The target is a DUF3870 domain-containing protein from bacteria, with this sequence: MKKDLVFISGYAKLPGGISAADIYTSVGIGVLVSRSTGEILEADCTLVTDVGRKFIKSILVGKNLRDFVAIEEDINDNYFGPARKALVSATKKCHEKYISIIEGLETRDY
The binder is a nanobody, numbered like the target straight along its chain, and it starts as: QVQLVESGGGLVQVGGSLRLSCVVSGSISSIDQMGWYRQAPGKRREMVADIVSKGSALYAGSVKGRFTISRDNAKKTSYLQMNNVKPEDTGVYYCRLHDQDHYWGQGTQVTVSS

Predicted complex (target, then binder):
Amino acid sequence: MKKDLVFISGYAKLPGGISAADIYTSVGIGVLVSRSTGEILEADCTLVTDVGRKFIKSILVGKNLRDFVAIEEDINDNYFGPARKALVSATKKCHEKYISIIEGLETRDY
Amino acid sequence: QVQLVESGGGLVQVGGSLRLSCVVSGSISSIDQMGWYRQAPGKRREMVADIVSKGSALYAGSVKGRFTISRDNAKKTSYLQMNNVKPEDTGVYYCRLHDQDHYWGQGTQVTVSS
Repeated sequence: MKKDLVFISGYAKLPGGISAADIYTSVGIGVLVSRSTGEILEADCTLVTDVGRKFIKSILVGKNLRDFVAIEEDINDNYFGPARKALVSATKKCHEKYISIIEGLETRDY
Repeated sequence: QVQLVESGGGLVQVGGSLRLSCVVSGSISSIDQMGWYRQAPGKRREMVADIVSKGSALYAGSVKGRFTISRDNAKKTSYLQMNNVKPEDTGVYYCRLHDQDHYWGQGTQVTVSS
């Protein structure tokens, strides 16, 4: 793996009110990002359907993880389903981790 | 509680220069990322530039080499120096904080005229 690439993931809970016997579920986002530029090279998520995973991948790949607004707007405008807010939140966590990495902060959390 | 105050917008001739400022005030202890966005009529808001506290900057391709973002951490201020402006730079320019989705500036109009 190239020295410039980093893997970043983020998870968020799906909205409450789902009647699946109080089973809590979450959605995850994983991205492979250029450390030096912030470009998202690969992306995946834990949505159940292949169409859903491909769609979220298409929103993320080629964008810059520093520009969370562009990602948030695309999800909010084009994703209609119960995971929308969780996808936005999970992606926001990825963004925040990337900013911490380039600021030299996250390397000391563990 | 946290406020963003933008200044420096206005009318500028093609090829001219303009400097925008965004001052953050209120109860905020640190600012990891400060950014500038713009929105032309009928278009989506787009990133122009951002800068993190240690000075690393990212630019949209359309402004690279013409615009420069900088920041003064002590004053909680970011600056956008716009040089060699073009008609496509016309729009409302917004300041944004990285930490919170709701920390937008009010926006300042930049109009590039021939």
No binding has been measured here: every structure and every outcome below is computed, and so a prediction.

What happens when the mutant D32K/V52Y changes two loops at once? Asp32, in CDR1, sits near the target's Ile99 and Glu103 with only marginal contact, while Val52, in CDR2, packs against Glu103.

Result: the mutant ranks far lower than the starting nanobody, which remains the working design. The model gives no trustworthy placement, so the new contacts can't be read. Lysine's positive charge should suit Glu103, so the bulk of Tyr52 is a possible culprit, but the pair doesn't isolate it.

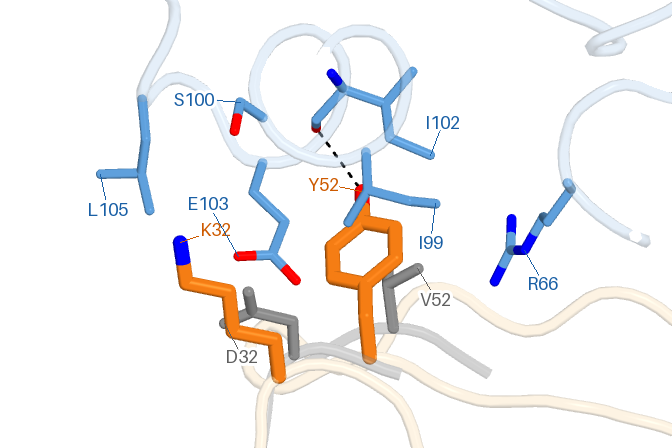
D32K/V52Y in close-up, with the old side chains gray, the new ones orange, and target residues including Arg66, Ile99 and Glu103 blue. In every panel, a dashed line is a polar contact in that particular model; only those that persist from model to model count as bonds in the text.

Next comes CDR3, with H98I/D101A. His98 hydrogen-bonds to the target's His95 and packs on His95, Glu96 and Ile99; Asp101 forms a salt bridge with Lys92. Can two small hydrophobic side chains stand in?

Result: the mutant ranks lower, and the working design is unchanged. Ile98 keeps only marginal contacts, and Ala101 has no steady one. Neither new side chain can hydrogen-bond or carry charge, which probably hurts beside these polar residues.

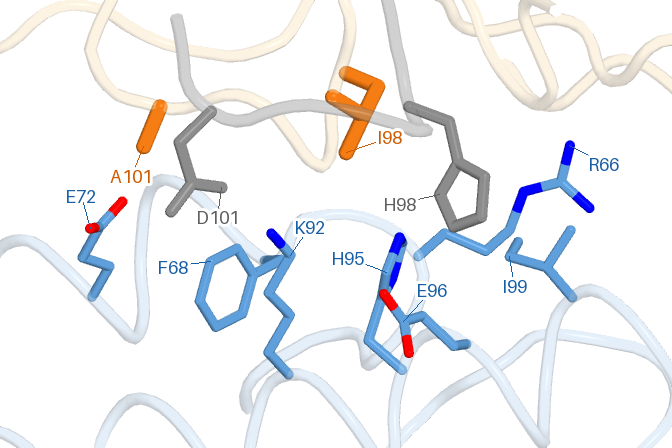
H98I/D101A in close-up, near the target's Lys92, His95, Glu96 and Ile99.

How much does CDR2 depend on Ile51 and Ser53? The mutant I51G/S53A trims both. Ile51 only grazes the target's Arg66, whereas Ser53 hydrogen-bonds to Glu103 through both its backbone and its side chain.

Result: it ranks far lower and isn't adopted. With no reliable pose, there are no new contacts to compare. Alanine can't replace the serine side chain's hydrogen bond, and glycine may loosen the loop; which matters more stays open.

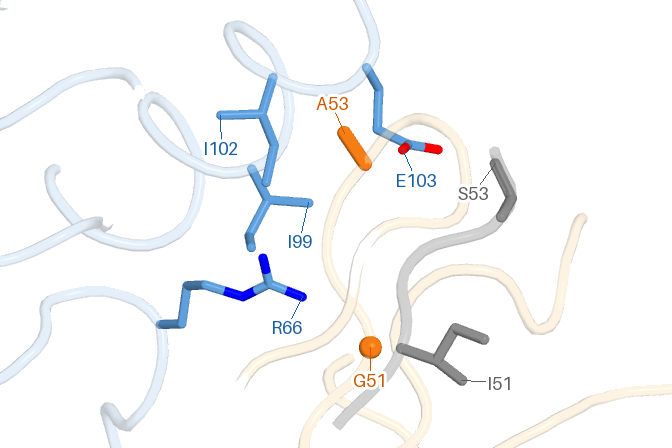
I51G/S53A laid onto the earlier design's pose, near the target's Arg66, Ile99, Ile102 and Glu103.

Suppose the same two CDR3 positions receive polar side chains instead, as H98Y/D101S. The working design still has His98 on His95, Glu96 and Ile99, and Asp101 paired with Lys92. Does this exchange fare differently?

Result: the mutant ranks level with the working design, which stays in place. Tyr98 packs on His95 and Glu96, while Ser101 makes no steady contact. Tyrosine's aromatic ring may make up for the lost salt bridge.

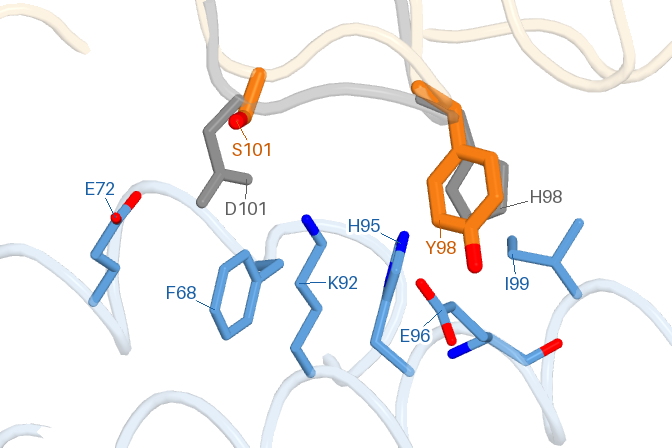
H98Y/D101S in close-up, near the target's Lys92, His95, Glu96 and Ile99.

What if CDR1 gains two positive charges, as S30R/D32R? Ser30 has no steady contact with the target, and Asp32 lies only loosely against Ile99 and Glu103.

Result: this mutant ranks higher, and both mutations enter the working design. Arg30 packs on the target's Leu105; Arg32 packs on Ile99 and Leu105 and hydrogen-bonds to Ser100. Replacing a negative charge near Glu103 with a positive one likely helps, though the two mutations aren't separated.

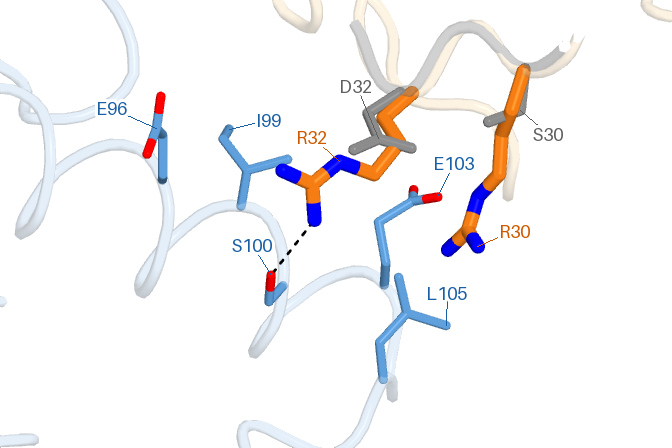
S30R/D32R in close-up, near the target's Ile99, Ser100, Glu103 and Leu105.

Would larger hydrophobic contacts serve better than charge? The mutant R30M/D50W tests this in CDR1 and CDR2. Arg30 packs on Leu105, and Asp50 forms a salt bridge with the target's Arg66.

Result: it ranks far lower, so both original residues stay. The model can't place the mutant with confidence. Tryptophan has no negative charge to offer Arg66, a plausible part of the loss.

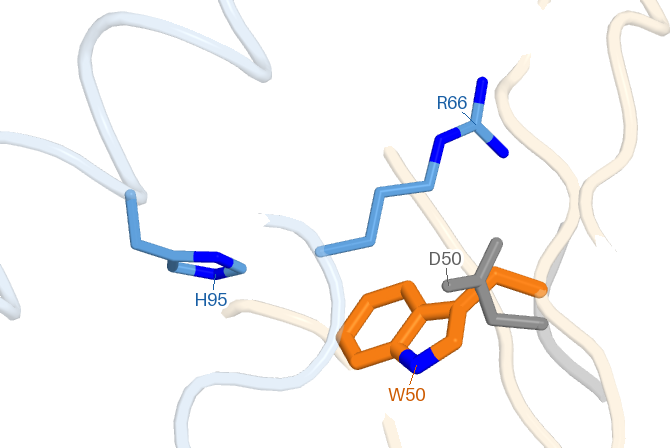
D50W in close-up, near the target's Arg66 and His95.

Now consider S56G/L58R, both in CDR2. Ser56 hydrogen-bonds to Arg66 through its backbone and its side chain, and Leu58 packs on the target's Asn64 and Arg66. What does removing one side chain and charging the other do?

Result: the mutant holds even with the working design and isn't carried forward. Gly56 keeps the backbone hydrogen bond; Arg58 still packs on Asn64 and Arg66, but brings like charge close to Arg66. Elsewhere, Arg30 and Arg32 gain salt bridges with Glu103, which may offset that repulsion.

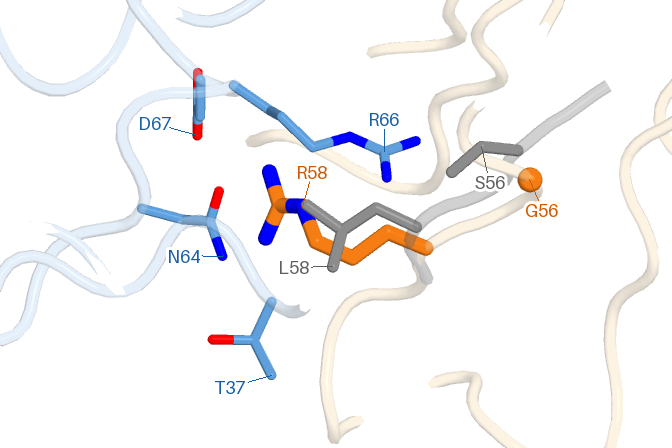
S56G/L58R in close-up, near the target's Asn64, Arg66 and Asp67.

Can position 102, at the end of CDR3, do more? In S56N/H102Y, Ser56 again starts with its two hydrogen bonds to Arg66, and His102 makes only slight contact with the target's Glu72.

Result: there is no clear change in rank, and the working design stands. Asn56 keeps both kinds of hydrogen bond. Tyr102 packs on Lys92 and His95 and hydrogen-bonds to His95 and Glu96. Yet Arg30 loses its packing on Leu105, and Val52 its packing on Glu103, so gains and losses may cancel.

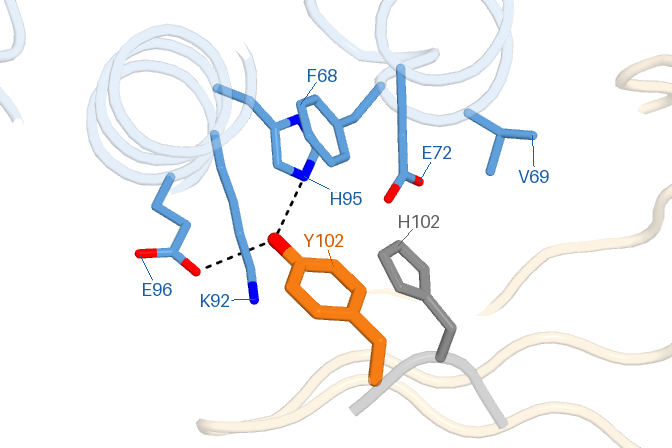
H102Y in close-up, near the target's Glu72, Lys92, His95 and Glu96.

What becomes of the interface under the triple mutant R32G/D50F/S53N? Arg32 packs on Ile99 and Leu105 and hydrogen-bonds to Ser100, Asp50 pairs with Arg66, and Ser53 hydrogen-bonds to Glu103.

Result: it ranks far lower and is set aside, again without a dependable pose. Glycine has no side chain to replace arginine's contacts, and phenylalanine has no charge for Arg66. Either could contribute; the trial can't apportion the blame.

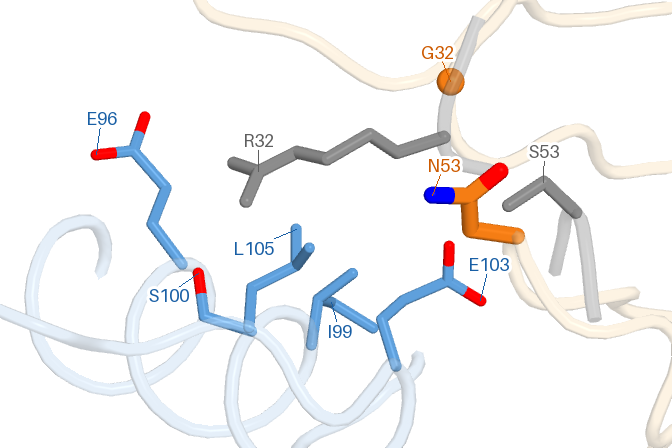
R32G/S53N laid onto the earlier design's pose, near the target's Ile99, Ser100, Glu103 and Leu105.

How does the site respond to R30M/R32I/V52D, which removes two positive charges and adds a negative one? Arg30 packs on Leu105, Arg32 touches Ile99, Ser100 and Leu105, and Val52 packs on Ile102 and Glu103.

Result: the mutant ranks lower, leaving the working design as it was. Met30 finds no steady contact, Ile32 packs on Glu103 and Leu105, and Asp52 places like charge near Glu103. That repulsion, together with the lost arginine charges, is a likely reason.

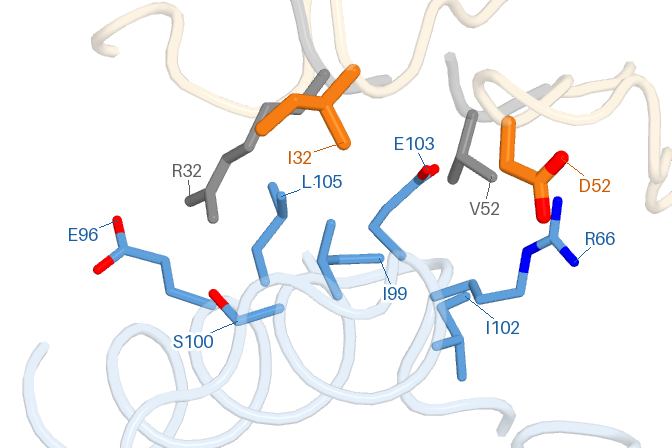
R32I/V52D in close-up, near the target's Ile99, Ser100, Ile102 and Glu103.

Does an aromatic side chain that can hydrogen-bond suit position 50? D50Y/A57T/H102P tries one, along with two other mutations. Asp50 holds its salt bridge with Arg66, while Ala57 and His102 have only marginal contacts, with Arg66 and Glu72.

Result: this mutant ranks far lower and is dropped. No pose is reliable enough to show new contacts. Tyrosine lacks aspartate's charge, and proline may stiffen CDR3 unfavorably, but the three effects can't be untangled.

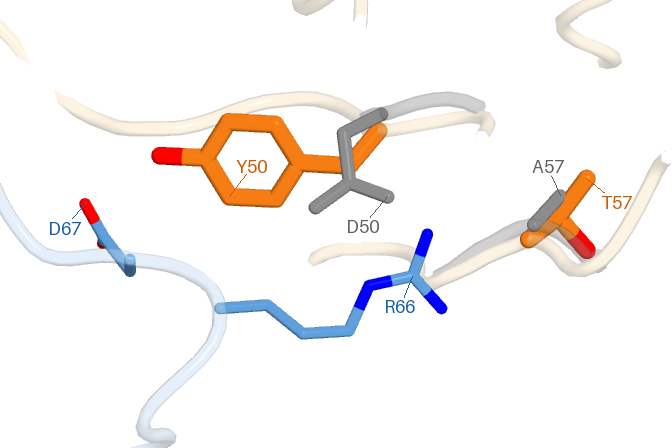
D50Y/A57T in close-up, near the target's Arg66 and Asp67.

The mutant L58F/H98Y puts an aromatic ring in each of two loops. Leu58 packs on Asn64 and Arg66; His98 hydrogen-bonds to His95 and packs on His95, Glu96 and Ile99. Is the exchange worthwhile?

Result: it ranks higher, and both mutations join the working design. Phe58 covers the same two target residues as leucine, and Tyr98 packs on Glu96 and Ile99. Arg30 and Arg32 also gain salt bridges with Glu103. Broader aromatic surfaces may help, but neither mutation can claim the credit alone.

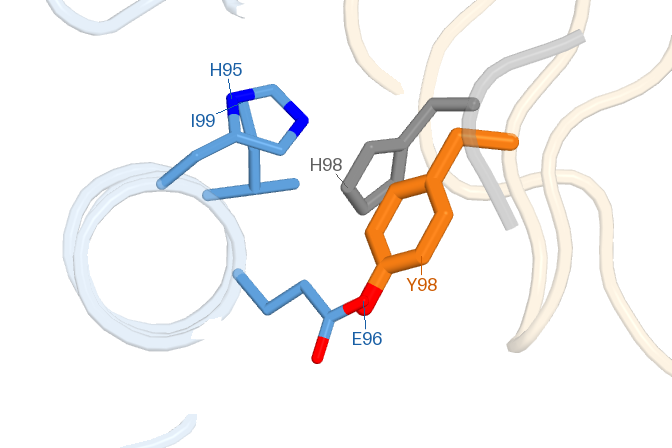
H98Y in close-up, near the target's His95, Glu96 and Ile99.

If the charge at position 50 is kept but the side chain lengthened, does the interface hold? D50E/R96K/H102W asks this while also changing CDR3. Asp50 packs on Arg66 and pairs with it, Arg96 packs on Val69, and His102 lies lightly against Lys92, His95 and Glu96.

Result: the mutant ranks far lower, and the working design stays put. Glu50 keeps both contacts with Arg66, and Trp102 packs on Phe68, Lys92 and His95. Lys96 loses Val69, and Arg30 loses its salt bridge with Glu103. These losses don't fully explain so large a drop.

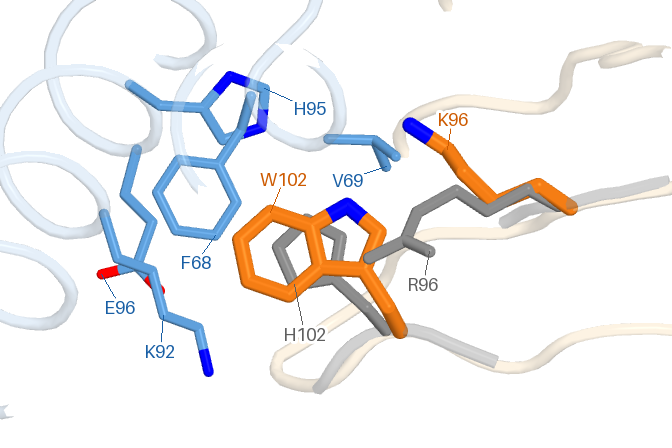
R96K/H102W in close-up, near the target's Phe68, Val69, Lys92 and His95.

What follows from Q33N/F58L/R96Y, which returns position 58 to leucine? Gln33, in CDR1, hydrogen-bonds through its side chain to the backbone of Arg66. Phe58 packs on Asn64 and Arg66, and Arg96 on Val69.

Result: it ranks lower, so none of the three is kept. Asn33 only skims Ile99, Leu58 retains its two neighbors, and Tyr96 has no steady contact. Asparagine's shorter side chain may fall short of Arg66, though the other mutations could matter too.

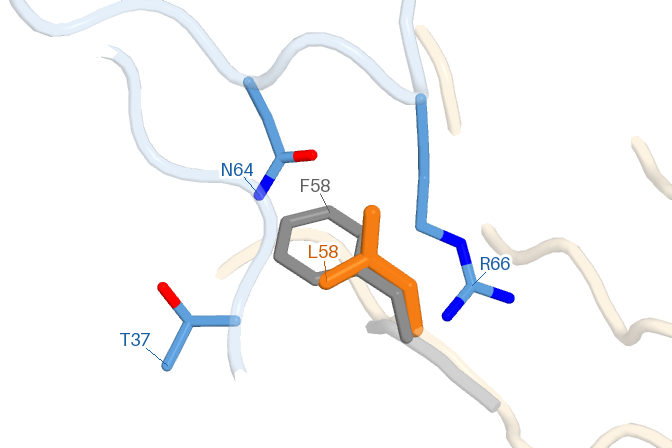
F58L in close-up, near the target's Thr37, Asn64 and Arg66.

V52I/G55S/H102Y makes three modest changes. Val52 packs on Ile99, Ile102 and Glu103, Gly55 has no steady contact, and His102 has only loose ones with Lys92, His95 and Glu96. What do they add up to?

Result: the mutant ranks higher, and all three mutations are carried forward. Ile52 packs on Arg66, Ile99 and Ile102; Ser55 still touches nothing steadily; Tyr102 packs on Lys92, His95 and Glu96 and hydrogen-bonds to Glu96. The fuller contacts at 52 and 102 probably help, in proportions the trial doesn't reveal.

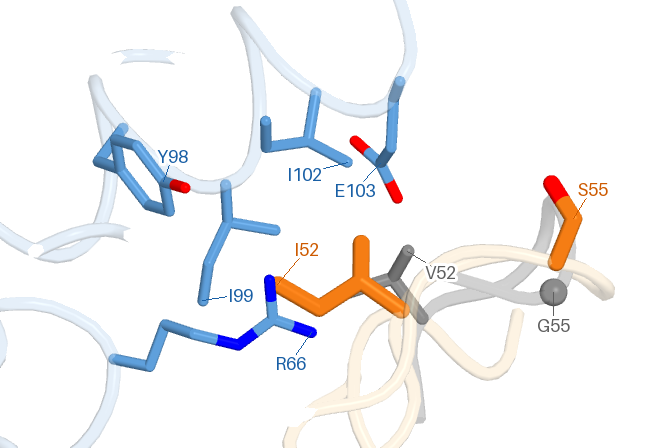
V52I/G55S in close-up, near the target's Arg66, Ile99, Ile102 and Glu103.

Could methionine replace Arg32 while tyrosine replaces Ser56? In the working design, Arg32 packs on Ile99 and Glu103, hydrogen-bonds to Ser100 and forms a salt bridge with Glu103. Ser56 has its two hydrogen bonds to Arg66. The mutant is R32M/S56Y.

Result: it ranks lower and goes no further. Met32 still packs on Ile99 and Glu103 but loses the polar contacts. Tyr56 keeps its backbone hydrogen bond and packs on Ile102, Leu105 and Glu106. The loss of arginine's charge beside Glu103 seems the likelier cost.

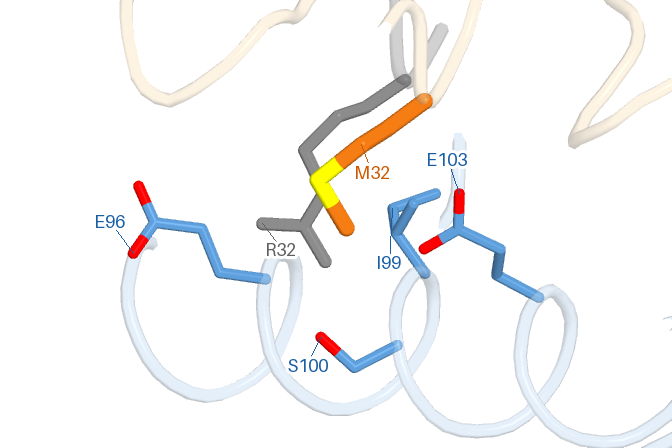
R32M in close-up, near the target's Ile99, Ser100 and Glu103.

Is a still larger ring better at position 98? Q33H/Y98W tries tryptophan where Tyr98 packs on Glu96 and Ile99. It also replaces Gln33, which bonds to the backbone of Arg66 and packs on Ile99.

Result: the mutant ranks lower, despite Trp98 packing on Lys92, His95, Glu96 and Ile99 and hydrogen-bonding to Glu96. His33 keeps Ile99 but loses the hydrogen bond to Arg66, and Arg96 loses Val69. More contact at one position may not repay losses at others. The working design is retained.

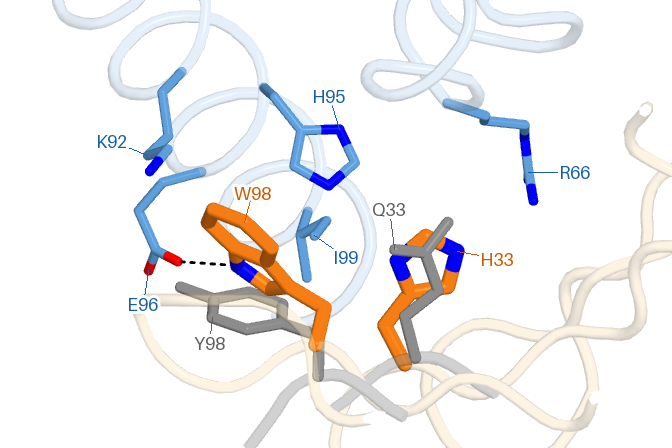
Q33H/Y98W in close-up, near the target's Arg66, Lys92, His95 and Glu96.

D50N/Y102F makes two small changes, removing a charge from one side chain and a hydroxyl from the other. Asp50 packs on and pairs with Arg66; Tyr102 packs on Lys92, His95 and Glu96 and hydrogen-bonds to Glu96. How much do those groups matter?

Result: the mutant ranks lower, and both old residues remain. Asn50 still packs on Arg66 and hydrogen-bonds to it, but without the salt bridge. Phe102 packs on Phe68, Lys92 and His95, but can't hydrogen-bond to Glu96. Either polar loss could contribute.

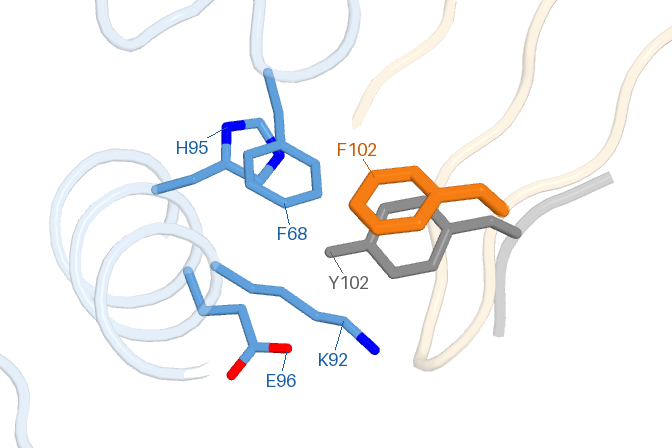
Y102F in close-up, near the target's Phe68, Lys92, His95 and Glu96.

Finally, what does S56D/F58Y do in CDR2? Ser56 has its backbone and side-chain hydrogen bonds to Arg66, and Phe58 packs on Asn64 and Arg66.

Result: it ranks about the same, so the working design doesn't change. Asp56 keeps the backbone hydrogen bond, adds a salt bridge with Arg66 and packs on Ile102, while Tyr58 keeps phenylalanine's neighbors. With Asp50 already paired to Arg66, a second negative charge may add little.

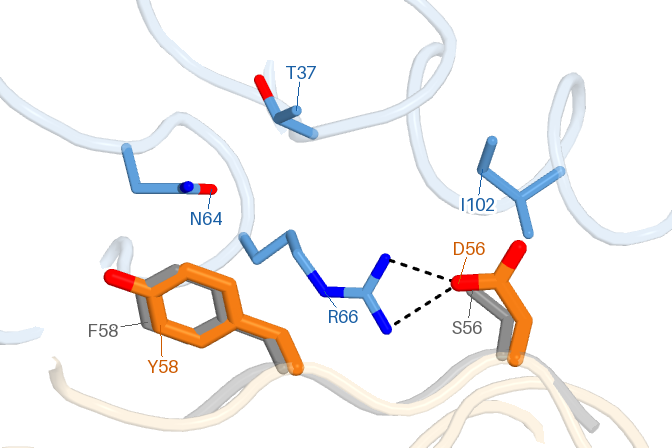
S56D/F58Y in close-up, near the target's Asn64, Arg66 and Ile102.

The best design overall is therefore the working design as it stood after V52I/G55S/H102Y. It carries S30R, D32R, V52I, G55S, L58F, H98Y and H102Y, and it is predicted to rank far higher than the start: QVQLVESGGGLVQVGGSLRLSCVVSGSISRIRQMGWYRQAPGKRREMVADIISKSSAFYAGSVKGRFTISRDNAKKTSYLQMNNVKPEDTGVYYCRLYDQDYYWGQGTQVTVSS

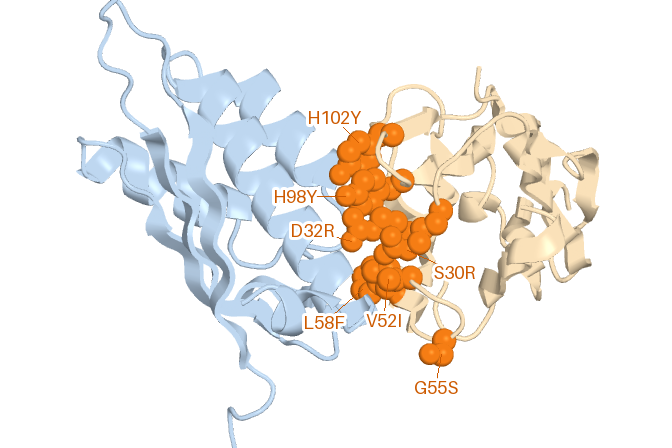
The whole final complex, with the target pale blue, the binder pale orange, and the side chains that differ from the start shown as orange spheres.

What does this target want from a binder? The predictions favor matching its charges first. Arg66 calls for a negative side chain at position 50: every replacement for Asp50 ranks lower, even glutamate, though always alongside other mutations. Glu103 favors arginine at positions 30 and 32, and the uncharged replacements tried there rank lower, again in company. Arg44 pairs with the target's Glu73, Asp74 and Asp77 throughout and is never varied, so its importance is untested.

Between those charges, the predictions favor a compact aliphatic side chain at position 52, near Ile99 and Ile102; tyrosine and aspartate both appear in mutants that rank lower. Position 58 suits an aromatic ring over Asn64 and Arg66, with phenylalanine and tyrosine looking interchangeable. Tyrosine appears to suit position 98, beside Glu96 and Ile99, and position 102, where it can both pack and hydrogen-bond. Gln33 and Arg96 look worth keeping for their contacts with Arg66 and Val69, although no trial isolates either.

Position 56 is more forgiving: glycine, asparagine and aspartate all leave the rank about level. The salt bridge from Asp101 to Lys92 may also be dispensable when Tyr98 is present. The main things to avoid are uncharged side chains opposite Arg66 at position 50, negative charge near Glu103, and bulk added for its own sake.